# A nanobody against Entamoeba peptidyl-tRNA hydrolase

The target, peptidyl-tRNA hydrolase from Entamoeba: MEYKMVLCVRNDIPMSIGKKCSQCAHAAIGCFQKAMEISPECIIEWENQGAKKVVVKIEDVKEFEVMKQTYEELGILYYEVVDAGRTEINPGTITVLGVGPGPTVLIDVVTGDKHLL

The starting nanobody, numbered sequentially along its chain: QVQLVESGGGLVQAGGSLRLSCAASGRTDIINVMGWFRQAPGKEREFVAAIRLIGGSTYYADSVKGRFTISRDNAKNTVYLQMNSLKPEDTAVYYCAASLGLFNVGKEKIYLYWGQGTQVTVSS

Every structure and every effect on binding here is a computed prediction, not a measurement.

## Contacts across the CDR loops

Which way does predicted affinity move with I110→L?

Downward. In the starting design, the binder's CDR3 residue I110 rests against the target's L74 and G75, but with leucine the complex cannot be modelled reliably. The two side chains are the same size, so the fit may depend on where they branch.

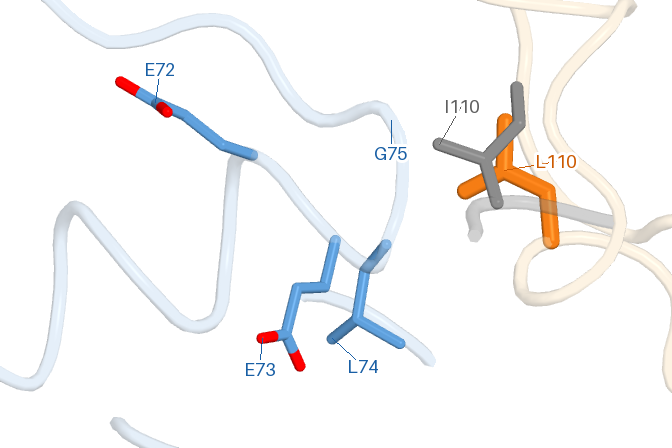
I110→L near the target's E73, L74 and G75, with the old side chain gray, the new one orange and target residues blue. The close-ups each come from a single predicted structure, whose polar contacts are dashed; the text counts only contacts that most of the models share.

Is G101→W bad news for binding?

Yes, binding is expected to suffer. The binder's G101, in CDR3, only grazes the target's L74, G75 and L106, and the tryptophan variant finds no convincing placement. A large ring may lack room here, or the loop may need glycine's flexibility.

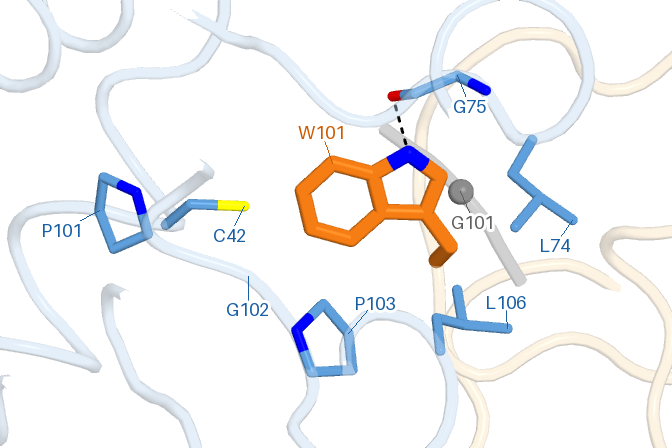
G101→W with the target's L74, G75 and L106.

Good or bad for predicted binding: S57→N?

Bad. The binder's S57, in CDR2, just brushes the target's E41, and with asparagine the binding position becomes uncertain. So faint a contact does little to explain the loss.

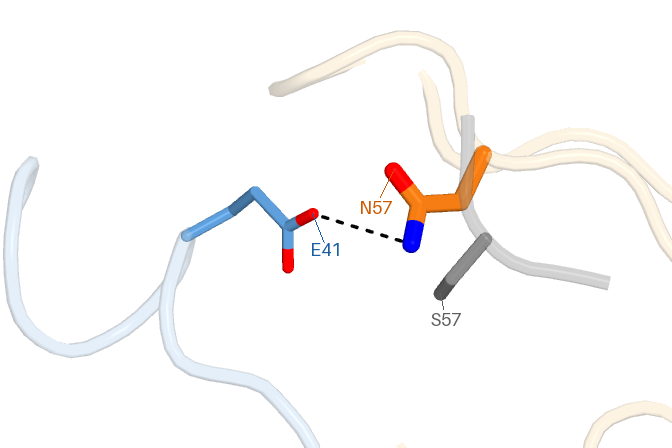
S57→N beside the target's E41.

What happens to binding when the nanobody carries L102→M?

It is predicted to deteriorate. The binder's L102, in CDR3, lies against the target's Y3 and C42 and forms a backbone-to-backbone hydrogen bond with G75. Methionine yields no dependable complex, perhaps because its flexible, unbranched chain fills the site less well.

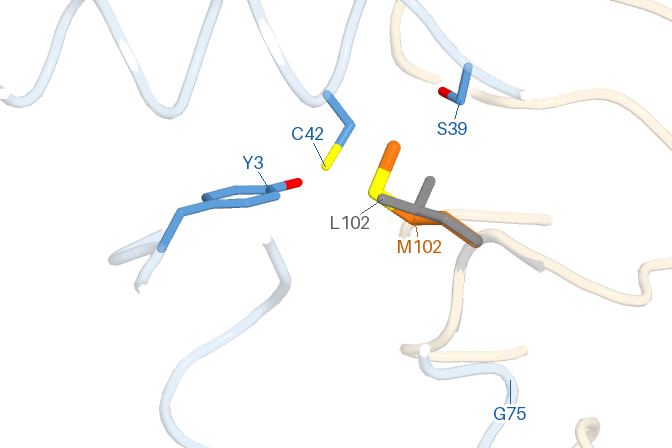
L102→M with the target's Y3, C42 and G75.

In which direction does L100→V take the modelled affinity?

Down. The binder's L100, in CDR3, makes a hydrophobic contact with the target's L106, while the valine variant cannot be placed with confidence. Being a carbon smaller, valine may fall short of that partner.

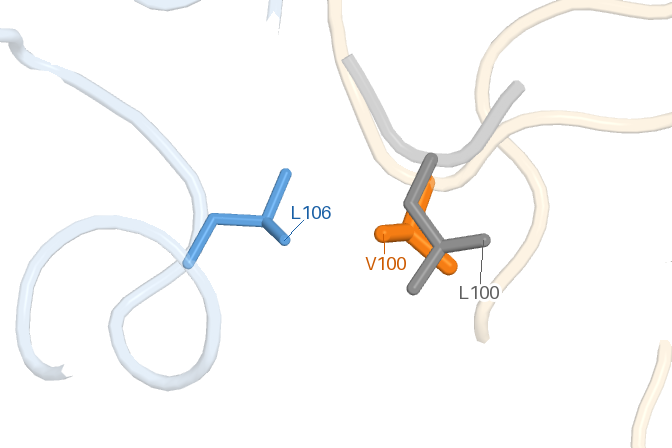
L100→V beside the target's L106.

Frankly, does F103→L spell trouble?

Yes, computed binding weakens. The binder's F103, in CDR3, nestles among the target's A35, I38, S39, G75, I76 and L77, and its backbone hydrogen-bonds to that of G75. Leucine gives no trustworthy arrangement, which suggests that this largely hydrophobic pocket needs the breadth of the ring.

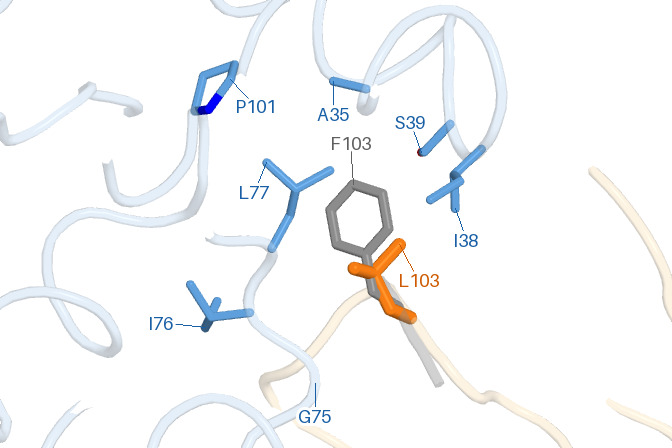
F103→L among the target's A35, I38, S39, G75, I76 and L77.

Is I30→P good or bad for binding?

Bad, by prediction. The binder's I30, in CDR1, touches the target's M1, and with proline no clear binding position emerges. Proline could cost that contact or bend the loop unfavorably.

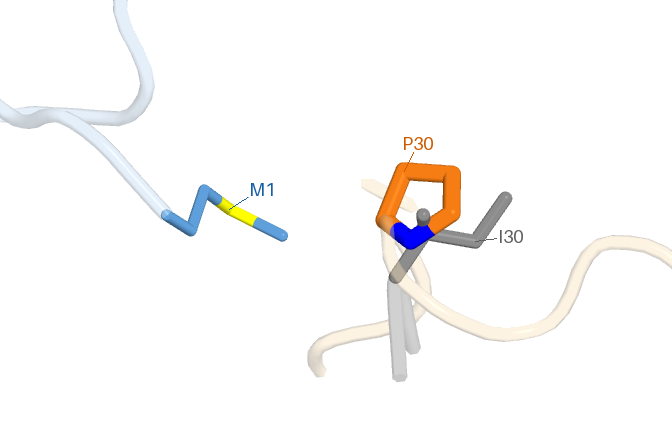
I30→P beside the target's M1.

## CDR3 and the surface around G75

What becomes of binding with L112→R?

It is predicted to improve. The binder's L112, in CDR3, has no lasting contact with the target, whereas arginine hydrogen-bonds to the backbone of the target's E73. A long, positively charged side chain plausibly suits this acidic edge. This design replaces the start as the incumbent.

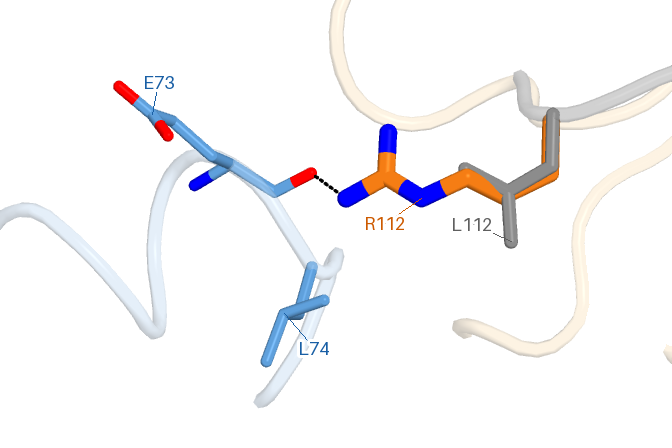
L112→R near the target's E73 and L74.

Which way does predicted affinity go with L100→I?

Upward. Leucine touches the target's L106, and isoleucine keeps that contact while reaching the target's P103 too. Elsewhere, the binder's N104 gains a hydrogen bond to the backbone of the target's E72, and the binder's K109 trades contact with E72 for a salt bridge with E73. R112 loses its backbone bond to E73.

Since valine fares worse, isoleucine's advantage probably combines early branching with enough length. The incumbent now carries I100 and R112.

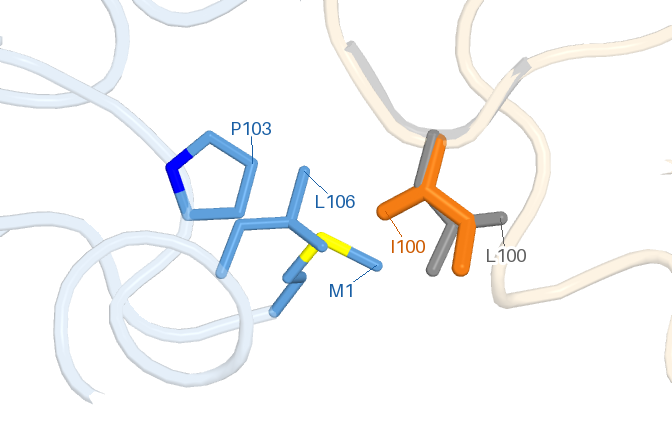
L100→I with the target's M1, P103 and L106.

Is F103→V/R112→M bad news for binding?

Yes, it is expected to suffer badly. In the incumbent, the binder's F103 meets the target's I38, G75, I76 and L77, while R112 only skims L74 and L106. The variant has no reliable bound position. Shrinking the ring is the likelier culprit, given the earlier leucine result, but this step cannot separate the replacements.

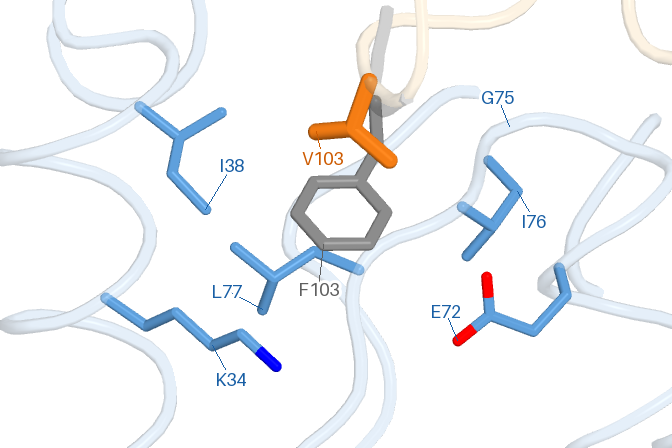
F103→V with the target's I38, G75, I76 and L77.

Good or bad for modelled binding: I110→R?

Very bad. The binder's I110 still covers the target's L74 and G75, and arginine leaves the complex poorly defined. Despite acidic neighbors on the target, this spot seems to want a nonpolar side chain, and specifically isoleucine's shape, since leucine also loses ground.

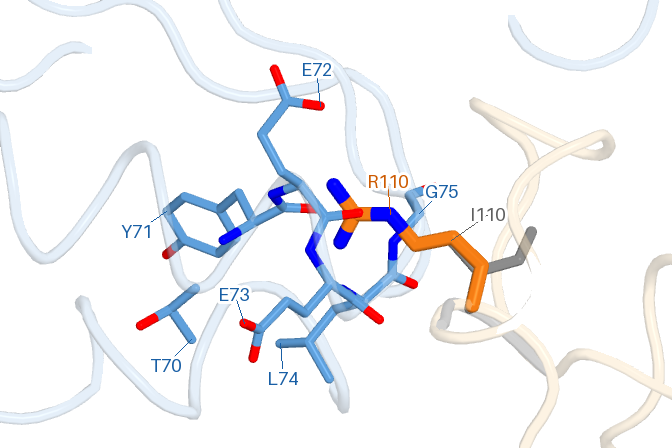
I110→R, laid onto the earlier design's pose, near the target's E72, E73, L74 and G75.

What happens when the binder carries L102→T?

Predicted binding deteriorates sharply. The binder's L102 now sits against the target's Y3 and P103, keeping its backbone bond to G75, but the threonine variant has no credible placement. Shorter and more polar, threonine probably covers those rings poorly.

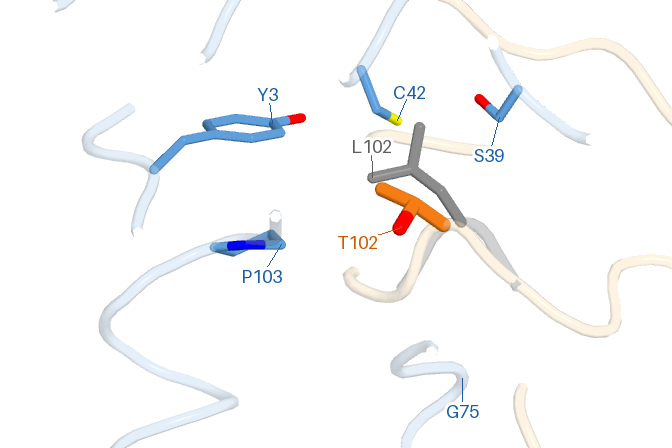
L102→T with the target's Y3, G75 and P103.

## CDR2 and the target's E41

Where does computed affinity move with R52→G/I54→H?

Upward. Before, the binder's R52 touches the target's I38 and S39 and hydrogen-bonds to the I38 backbone, while I54 leans on E41. Afterward, G52 is only marginally in contact with E41, and H54 lies against the target's E45 and bonds to E41 through its own backbone.

The backbones of the binder's G55 and G56 also gain hydrogen bonds to E41, and its N32 gains one to the target's Y3, though N104 loses its bond to E72. Removing arginine may let the loop close around the glutamate, but neither replacement can be credited alone. Both join the incumbent.

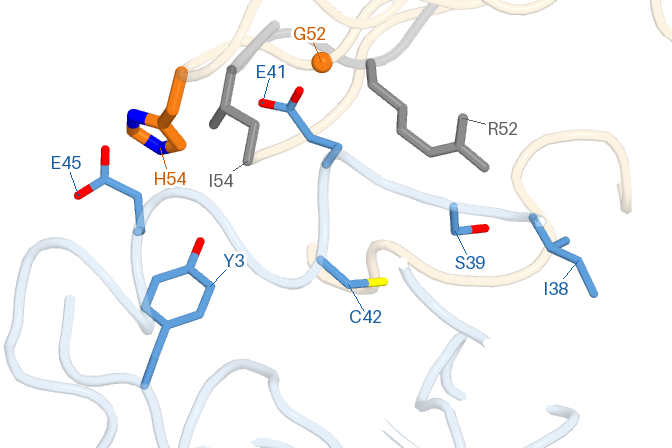
R52→G/I54→H with the target's I38, S39, E41 and E45.

## The middle of CDR3

Honestly, is G101→L/L102→V bad news?

Yes, predicted binding falls a long way. In the incumbent, the binder's G101 lightly brushes the target's L74, G75 and L106, and L102 is enclosed by the target's Y3, E41, C42 and P103. The variant cannot be positioned with any assurance. Crowding at 101 or a gap at 102 could each be responsible.

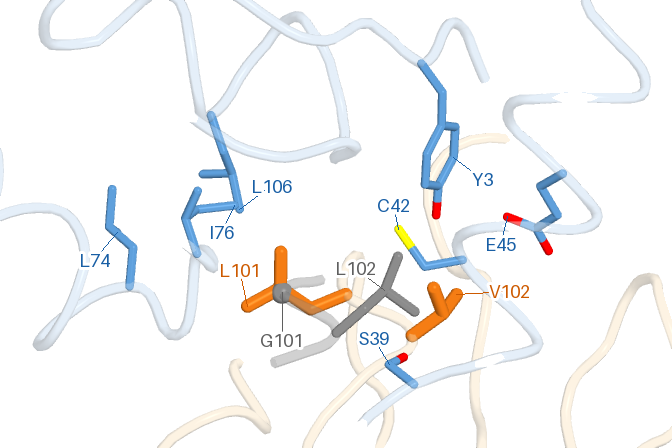
G101→L/L102→V with the target's Y3, C42, L74 and L106.

Good or bad with the changed CDR2 in place: L102→T?

Bad, in the prediction, though this time a bound position is discernible. Threonine keeps leucine's contact with the target's P103 and its backbone bond to G75, and adds a backbone bond to S39, but gives up contact with Y3, E41 and C42.

The binder's N32 picks up the target's M1, while the binder's I100, F103 and I110 lose touch with the target's P103, G75 and L74, respectively. The new bond apparently cannot make up for looser packing along the loop.

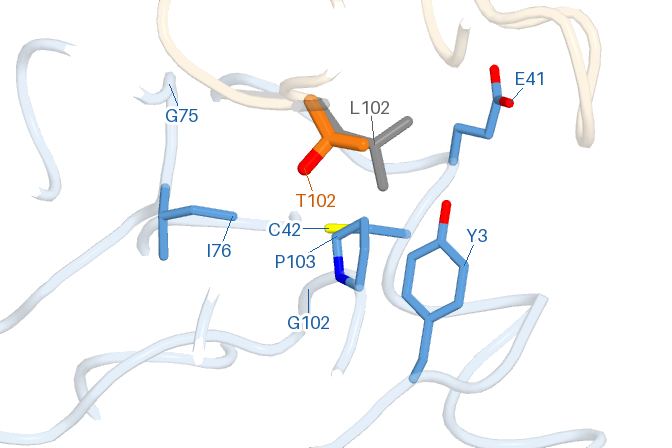
L102→T with the target's Y3, E41, C42, G75 and P103.

How does binding respond to F103→T?

It is expected to weaken greatly. The incumbent's F103 touches the target's K34, I38, S39, C42, G75, I76 and L77. Threonine keeps the backbone bond to G75 and adds side-chain hydrogen bonds to the backbones of G75 and I76, yet packs only against L77.

Other contacts shuffle: the binder's S57 and Y59 lose interactions with the target's E41 as H54 gains one, and a backbone bond to S39 passes from N104 to L102. Polar bonds seem a poor substitute for filling this pocket.

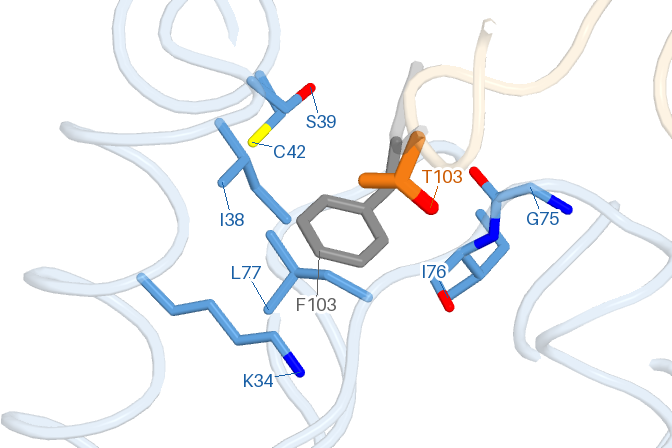
F103→T among the target's K34, I38, S39, G75, I76 and L77.

## The CDR2 turn

Which way does modelled affinity move with G52→Y?

Steeply downward. Where the binder's G52 hardly meets the target's E41, tyrosine presses on both S39 and E41, and the binder's Y59 gains a hydrogen bond to the I38 backbone. However, H54 and G55 lose their backbone bonds to E41, and H54 leaves E45. The ring probably props the loop away from the glutamate, consistent with the improvement when arginine is removed.

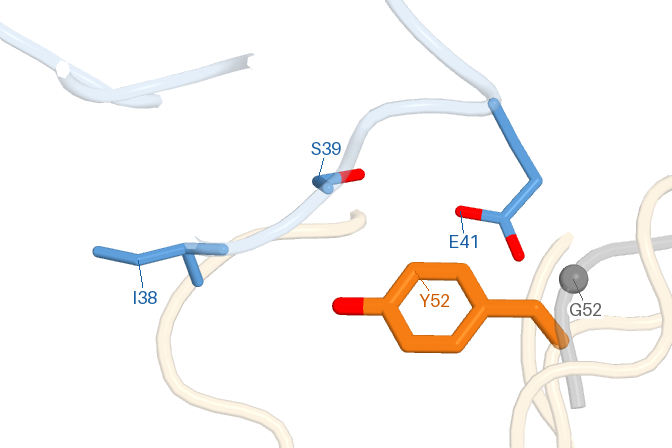
G52→Y with the target's I38, S39 and E41.

Is H54→A bad news for binding?

Yes, the predicted loss is large. Alanine still touches the target's E45 but lacks histidine's backbone bond to E41. The binder's S57 and Y59 also lose hydrogen bonds to E41, and F103 loses contact with S39 while L102 gains a backbone bond there. Alanine has the same backbone atoms, so the histidine side chain probably helps hold the loop in position.

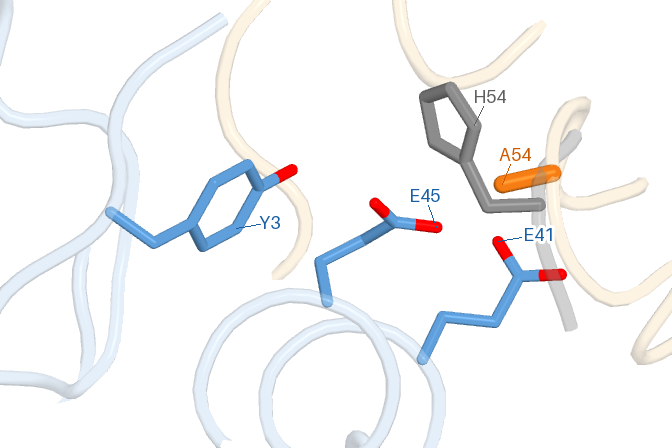
H54→A with the target's Y3, E41 and E45.

## The interface as a whole

The best design carries R52→G/I54→H/L100→I/L112→R. It is predicted to bind far better than the start, although its modelled interface is only moderately certain.

Its sequence: QVQLVESGGGLVQAGGSLRLSCAASGRTDIINVMGWFRQAPGKEREFVAAIGLHGGSTYYADSVKGRFTISRDNAKNTVYLQMNSLKPEDTAVYYCAASIGLFNVGKEKIYRYWGQGTQVTVSS

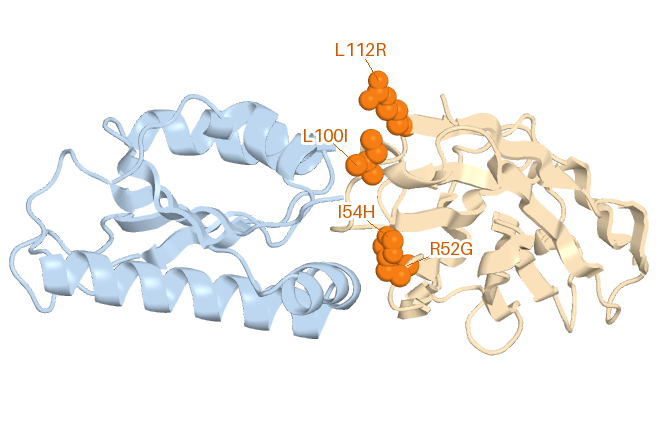
The final complex, with the target pale blue, the binder pale orange and side chains that differ from the start as orange spheres.

The predictions favor a closely fitted, hydrophobic CDR3 whose backbone at 102 and 103 bonds to the target's G75. Binder position 103 wants phenylalanine's broad ring in the pocket around I38, I76 and L77, and 102 wants leucine against the target's Y3, C42 and P103. Isoleucine suits both 100, facing the target's P103 and L106, and 110, over L74 and G75. Arginine is preferred to leucine at 112, although its hydrogen bond does not persist.

In CDR2, they favor glycine at 52 together with histidine at 54, an arrangement in which the backbone of residues 54 to 57 bonds to the target's E41, supported by the side chains of S57 and Y59.

The predictions argue against bulk at binder positions 52 and 101, smaller or polar side chains at 102 and 103, arginine at 110 and proline at 30. Even mild replacements such as S57→N, L102→M and I110→L fare worse, and a new contact seems not to pay when it disturbs the CDR3 packing or the bonds around E41.